Replacements in a helical minibinder against a Methylobacterium phage tail terminator-like protein

The site on this phage tail terminator-like protein from Methylobacterium posed a problem of mixed chemistry. Its strands and adjoining loops presented glycines, alanines, prolines and aromatic rings, interspersed with serines and flanked by charges of both signs. A binder had to cover the nonpolar surface while accommodating the polar groups that it displaced from water.

Target sequence: MAHKTVIDAVEGRLAERWSSPDAVAARQAAGLPALPFFGANTPENAEVPQDGSAYLEIQYPYSETVQATLGRVYRESGGFAIFVNFERGGGAEKASILADQLATLFRDRRFGGIQTFSPSSPVIDDRNEEGLYYSLSIAVPYEYVFRDDNSGGFYD

Starting binder, 93 residues: GRRMSSRQLRRFGLILRQFLDMFENARDRFKDDDDDDDDDDDVRLSRRSFETLLDMMGGMFKHFRDIVKRNGNKKDVKELEDALEELVRRMRQ

The predicted pose of the binder on its target:
Amino acid sequence: MAHKTVIDAVEGRLAERWSSPDAVAARQAAGLPALPFFGANTPENAEVPQDGSAYLEIQYPYSETVQATLGRVYRESGGFAIFVNFERGGGAEKASILADQLATLFRDRRFGGIQTFSPSSPVIDDRNEEGLYYSLSIAVPYEYVFRDDNSGGFYD
Amino acid sequence: GRRMSSRQLRRFGLILRQFLDMFENARDRFKDDDDDDDDDDDVRLSRRSFETLLDMMGGMFKHFRDIVKRNGNKKDVKELEDALEELVRRMRQ
Repeated sequence: MAHKTVIDAVEGRLAERWSSPDAVAARQAAGLPALPFFGANTPENAEVPQDGSAYLEIQYPYSETVQATLGRVYRESGGFAIFVNFERGGGAEKASILADQLATLFRDRRFGGIQTFSPSSPVIDDRNEEGLYYSLSIAVPYEYVFRDDNSGGFYD
Repeated sequence: GRRMSSRQLRRFGLILRQFLDMFENARDRFKDDDDDDDDDDDVRLSRRSFETLLDMMGGMFKHFRDIVKRNGNKKDVKELEDALEELVRRMRQ
């Protein structure tokens, strides 16, 4: 499970850069879907679409934290995955365009206290099931370096 | 610790293979410990990416192996097992 700072940074960047009204309008003017995202910070009572409209899912499959220096500096090394969910028969070309935009959003970026690196090439998650959706997956590695030196804290 | 759905197991197998591919590509660029290019910002960023992937590999293997043990004989467990065996094979090279 990723540190909360990492989750906040990733999903904050999506909220600011992907889900802004201007970004949504630009995608829709280009014939692309609005593509709302659902992640760890999404309220539990929010439901993902079941009507064929496209959406994103963000997952944090693994991270590991080690001490980077003797001076209480730590490094979390991990990855998150972005799933672009499209209705079957809804145009894999649009999914690829959206995946390229998402890769650009996270390729080698410094934001929210984290560093992301080059994402994977997109891969189709063909579930071969009766559901409405297929998915295209991008994996993004990241590093979160932080200092654990809260002088005056309750847990020193 | 929890049993996972078939969908999530399949997704973890996919994700493991994506990170393994990224690790191998990074390893091929940075096979030795020679530091003669460290002043280039692009090389330093790529080396940090490699170090991040390297730090993940051992722990990720253990984590996903524990998921396989908890989830039994589902078809998607086999896909994750195959990805883990491939990881071991690639890491030994």

The binder met the site with two of its three helices. Helix 1 ran from the target's acidic E57 and D125 across F83 to A139 and P141, while helix 2 lay against the target's F117, G78 and Y62. All structures here were modelled, and every effect on binding was a computational judgment of the interface, not a measurement. Each variant was built on the best design up to that point, called the parent, and compared with it. Replacements always refer to the binder.

1. The M56R variant was predicted to lose much of its affinity. In the parent, M56 of helix 2 rested on the target's G78, where the absence of a side chain lets a flexible nonpolar group approach the strand closely. With arginine, no reliable complex could be modelled. The likely cause was the cost of burying a larger, charged group against that surface. The starting design remained the parent.

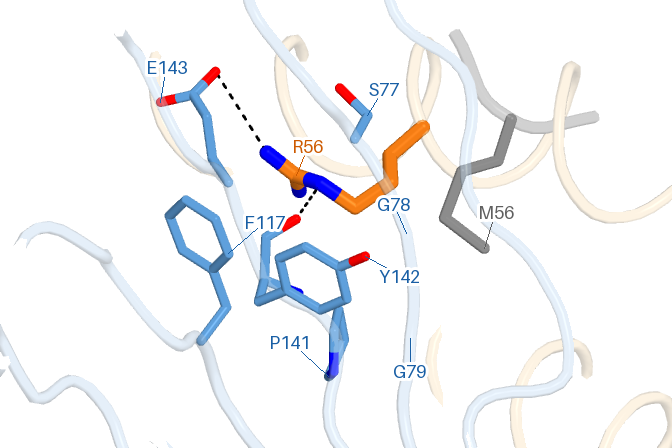
M56R near the target's G78, F117 and P141, with the old side chain in gray, the new one in orange and target residues in blue. Each close-up shows one of several predicted models, with close polar atoms joined by dashes; the text counts only contacts that most of the models share.

2. Carrying R11Y+F12L+I15L+R48K, the binder was predicted to be far weaker than the parent. Binder R11 had formed a salt bridge with the target's E57, lain against F83 and hydrogen-bonded to N85 and S135. Binder F12 and I15 had covered the target's P61, with I15 also reaching A81 and F83, and binder R48 had paired with the target's E143. The variant gave no trustworthy pose. Tyrosine could not have supplied the charge of R11, which made it a reasonable suspect, but the four replacements could not be separated. None was kept.

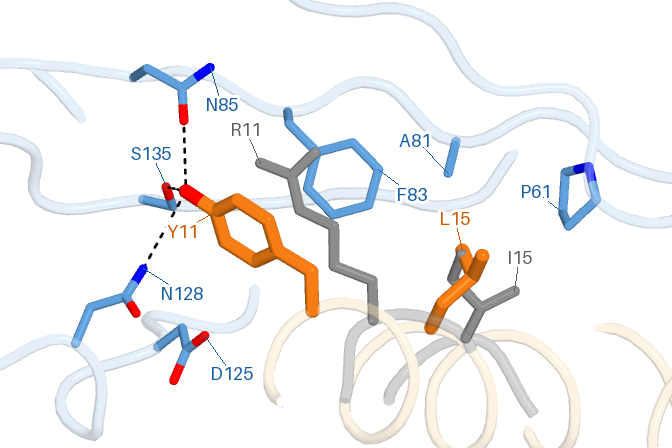
R11Y and I15L, shown with target residues including P61, A81, F83, N85 and S135.

3. For this binder, F12V+R48E was computed to hinder binding. The smaller valine at position 12 of helix 1 no longer reached the target's P61. On helix 2, E48 still lay against the target's F117 and removed the like-charge pairing with R110, but it gave up the salt bridge to E143 and formed none in return. Binder L45 also lost the target's Q115, while binder M60 gained a backbone hydrogen bond to Y62. Either replacement could have been responsible, and the parent was retained.

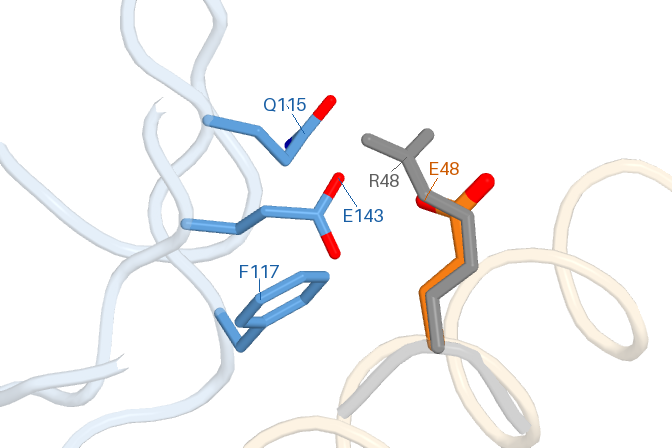
R48E beside the target's Q115, F117 and E143.

4. For the R10N variant, predicted affinity stayed level with the parent. R10 of helix 1 had formed salt bridges with the target's D125 and E129 and lain along R127, whereas asparagine only grazed R127. The backbone hydrogen bond from binder G59 to the target's Y62 disappeared too. These salt bridges may have been worth little because water competed for them and the target's R127 put another positive charge close by. The replacement was not carried forward.

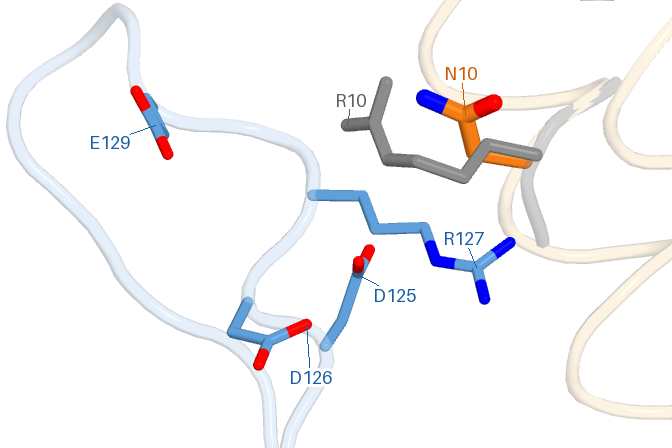
R10N next to the target's D125, R127 and E129.

5. Grafting F19L onto the parent greatly loosened its predicted grip on the target. The ring of F19, on helix 1, had spanned the target's G79, A139, V140 and P141 in the middle of the site. Leucine preserved the nonpolar character, yet the model could no longer place the binder with confidence. This suggested that the shallow patch needed the breadth and flat face of an aromatic ring, beyond simple hydrophobicity. F19 stayed.

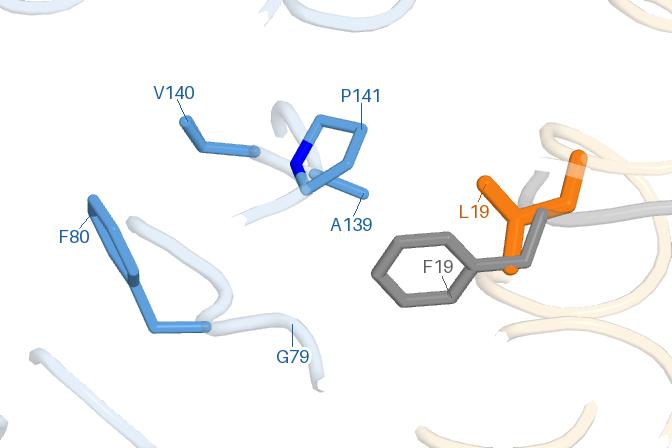
F19L over the target's G79, A139, V140 and P141.

6. Swapped into the parent, M22L boosted predicted binding. Methionine at this helix 1 position had touched the target's S120, A139 and P141. Leucine kept S120 and P141 and added P119, while its contact with A139 proved marginal, coming and going in later models. A branched, less flexible side chain may have fitted better between the two prolines and given up less freedom on binding. The gain came despite loss of the backbone hydrogen bond from binder G59 to the target's Y62. This variant became the parent.

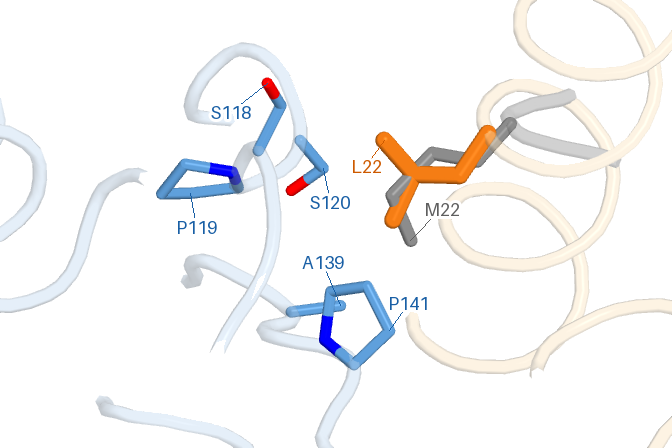
M22L among the target's P119, S120, A139 and P141.

7. The L14I+S49E variant was predicted to gain affinity. On helix 1, L14 had rested on the target's V123 in this parent, and isoleucine reached D125 as well. On helix 2, glutamate kept the contact that S49 had made with the target's F117 and added hydrogen bonds to both the side chain and the backbone of S118. Its greater length plausibly brought an acceptor within reach of that loop. Both replacements added contacts, so neither could take sole credit, and both passed into the new parent.

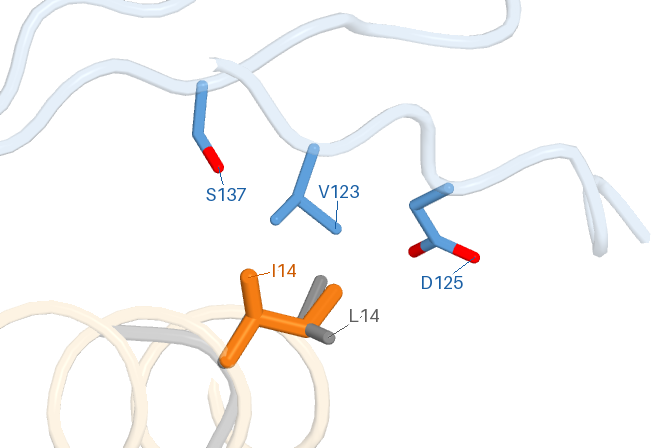
L14I beside the target's V123, D125 and S137.

8. Carrying D37G, the binder was predicted to bind about as well as the parent. Position 37 sat in the aspartate-rich loop between helices 1 and 2, and neither residue made a lasting contact with the target. Removing one charge from a loop outside the interface apparently mattered little. The parent was unchanged.

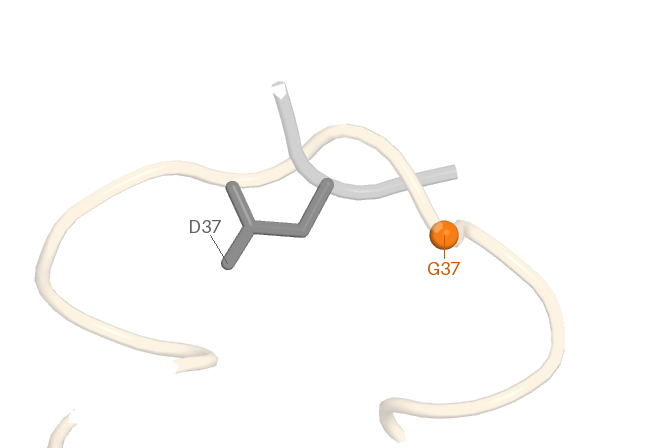
D37G, with no target residue close enough to be drawn.

9. For this binder, G1S+V77A was binding-neutral in the prediction. Position 1 at the N terminus and position 77 in helix 3 lay clear of the target both before and after. Elsewhere, binder F64 picked up the target's P61 and binder L22 lost A139, with no net effect apparent. Neither replacement was adopted.

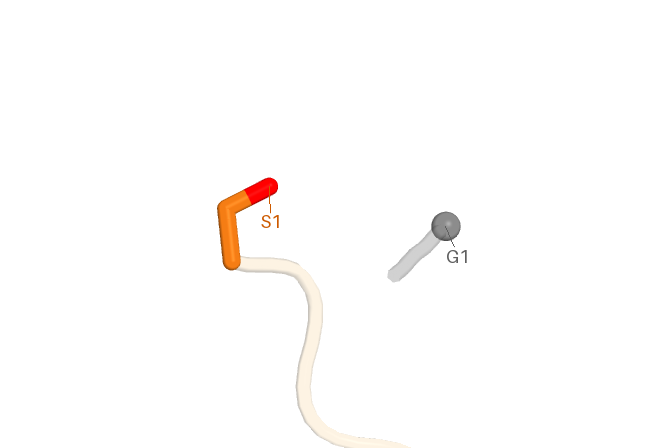
G1S, with the old binder laid onto the new pose and no target residue near enough to be drawn.

10. For the G59A variant, predicted affinity fell relative to the parent. G59 of helix 2 had skimmed the target's Y62 and E64, and alanine did likewise while also brushing S63. Farther away, the hydrogen bonds from binder Q8 to the target's Q59 and from binder E49 to the side chain of the target's S118 were lost. Alanine normally suits a helix better than glycine does, but here its methyl group may have nudged the binder off its seat where it passed close to the target. G59 was retained.

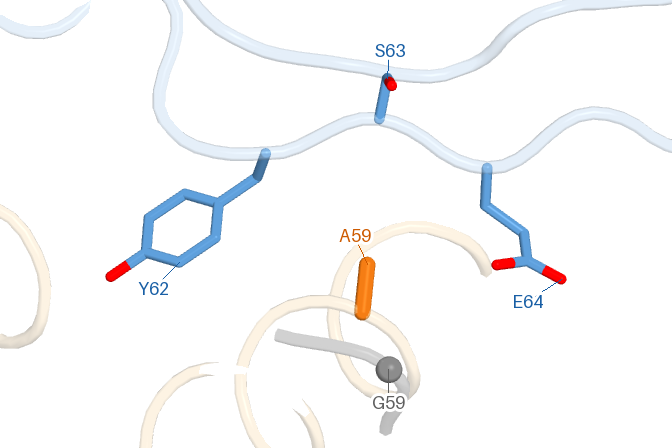
G59A facing the target's Y62, S63 and E64.

11. Grafting F12Q+L22F+L45I+E51P onto the parent sharply loosened its modelled grip. Binder Q12 hydrogen-bonded to the target's Q59, which F12 had only grazed, but binder Q8 lost its own bond to that residue. F22 kept the target's P141 and reached F117 while giving up P119, S120 and A139. I45 lost the hold that leucine had on the target's D108, Q115 and F117, and binder R48 also left F117. P51, like the glutamate before it, merely brushed the target's R75, but proline lacks a backbone NH and may have distorted helix 2. A few new contacts along helix 1 did not compensate. No single cause could be assigned, and all four replacements were dropped.

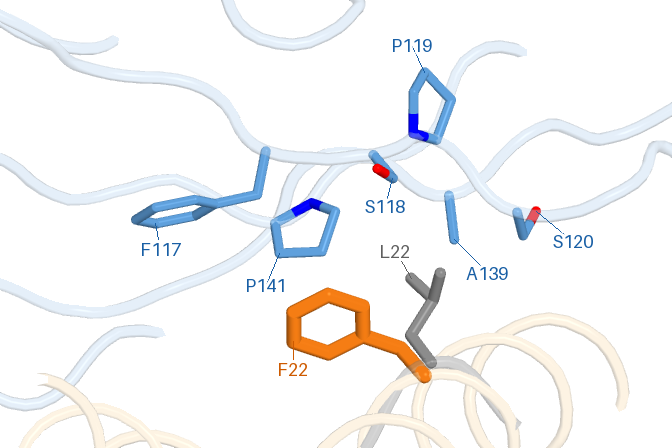
L22F with the target's F117, P119, S120, A139 and P141.

12. Swapped into the parent, L45F+K75L did not appreciably alter predicted binding. Phenylalanine at position 45 of helix 2 met the same target residues as leucine, namely D108, Q115 and F117, so this position appeared to have room for a ring without rewarding it. Binder position 75, in helix 3, stayed away from the target, and the marginal contact between binder L22 and the target's A139 lapsed. The parent stood.

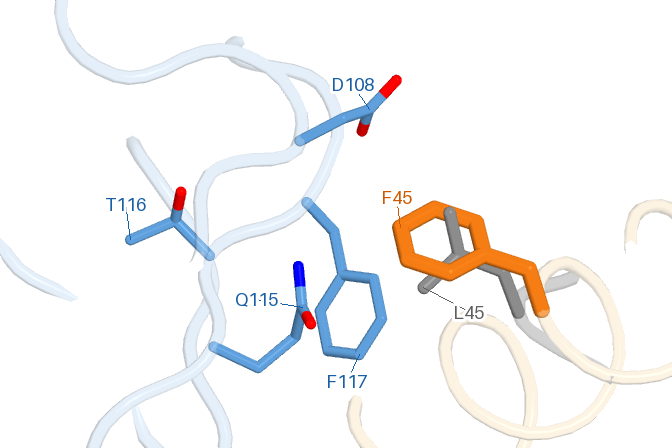
L45F against the target's D108, Q115 and F117.

13. The Q8V+L22F variant was predicted to lose a great deal of affinity, and it yielded no dependable complex. Valine could not make the hydrogen bond that binder Q8 had formed with the target's Q59. Phenylalanine may have been too bulky for the space that L22 occupied among the target's P119, S120, A139 and P141. That reading agreed with variant 11, although L22F was never tested alone. Neither replacement was kept.

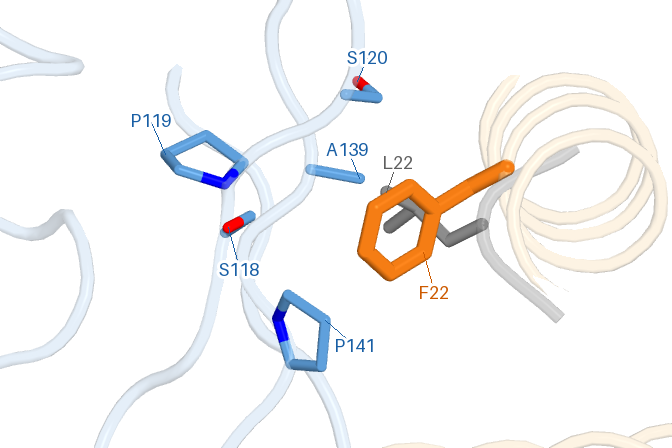
L22F near the target's S118, P119, S120, A139 and P141.

14. Carrying R11Y+L22K, the binder was expected to be much weaker than the parent, and again its position on the target could not be resolved. Tyrosine removed the charge with which binder R11 had engaged the target's E57, as in variant 2. Lysine introduced a charge where L22 had lain between the target's P119 and P141. Either mismatch might have been enough, and the parent was retained.

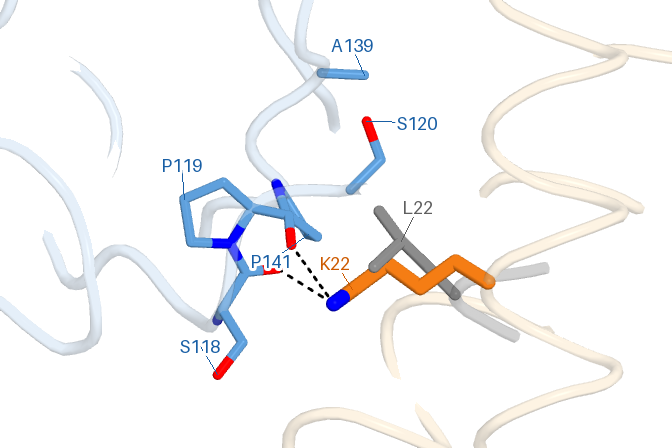
L22K among the target's P119, S120, A139 and P141.

15. For this binder, D35A+D55R+V68A+R92N was predicted to help binding. Only position 55, on helix 2, touched the target. D55 had formed a salt bridge with the target's R75, whereas R55 lay against that residue despite their like charges, and binder M56 lost a contact with the target's Y62. These contacts did not explain the gain. Arginines can stack, and the target's E64 was nearby, but the replacements at 35, 68 and 92, in helices 1, 2 and 3 respectively, could also have acted through the binder's fold. All four were carried forward together.

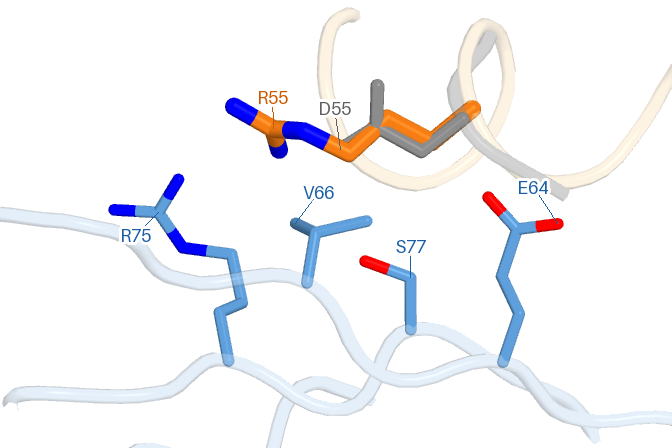
D55R with the target's E64, V66, R75 and S77.

The best design overall was variant 15, which differed from the start by L14I+M22L+D35A+S49E+D55R+V68A+R92N. It was predicted to bind far better than the starting design, and its interface was modelled with confidence.

Final binder: GRRMSSRQLRRFGIILRQFLDLFENARDRFKDDDADDDDDDDVRLSRREFETLLRMMGGMFKHFRDIAKRNGNKKDVKELEDALEELVRRMNQ

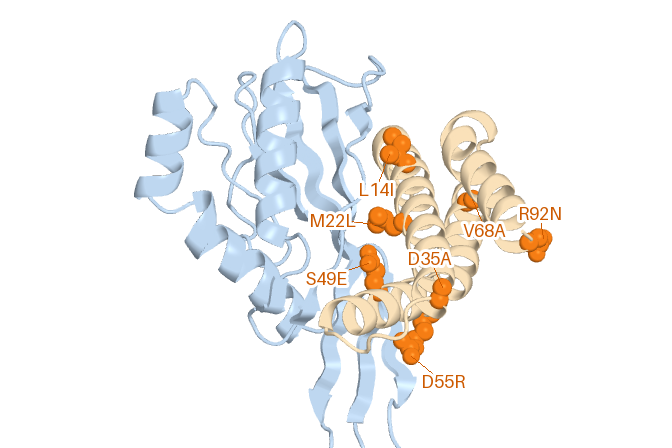
The whole final complex, with the target in pale blue, the binder in pale orange and the side chains that differ from the start as orange spheres.

The predictions favored a closely fitted nonpolar center. Single replacements supported an aromatic ring at binder position 19 over the target's G79, A139, V140 and P141, leucine at 22 between the target's P119 and P141, and an uncharged side chain such as methionine at 56 over the target's G78. They also favored glycine at 59, beside the target's Y62. Isoleucine at 14 against the target's V123 and glutamate at 49 bonding to the target's S118 were supported only as a pair, and arginine at 55 only within its group.

Around that center, the best model kept binder R11 on the target's E57, binder R48 on E143, and binder Q18 hydrogen-bonded to S120 and S137. None of these was tested alone, though every variant that replaced R11 or R48 was predicted to bind less well. Position 45 accepted leucine or phenylalanine against the target's F117, and the salt bridges of binder R10 appeared dispensable. The predictions argued against shrinking F19, charging position 56 or enlarging G59 and, less directly, against a ring or a charge at 22 and proline within helix 2.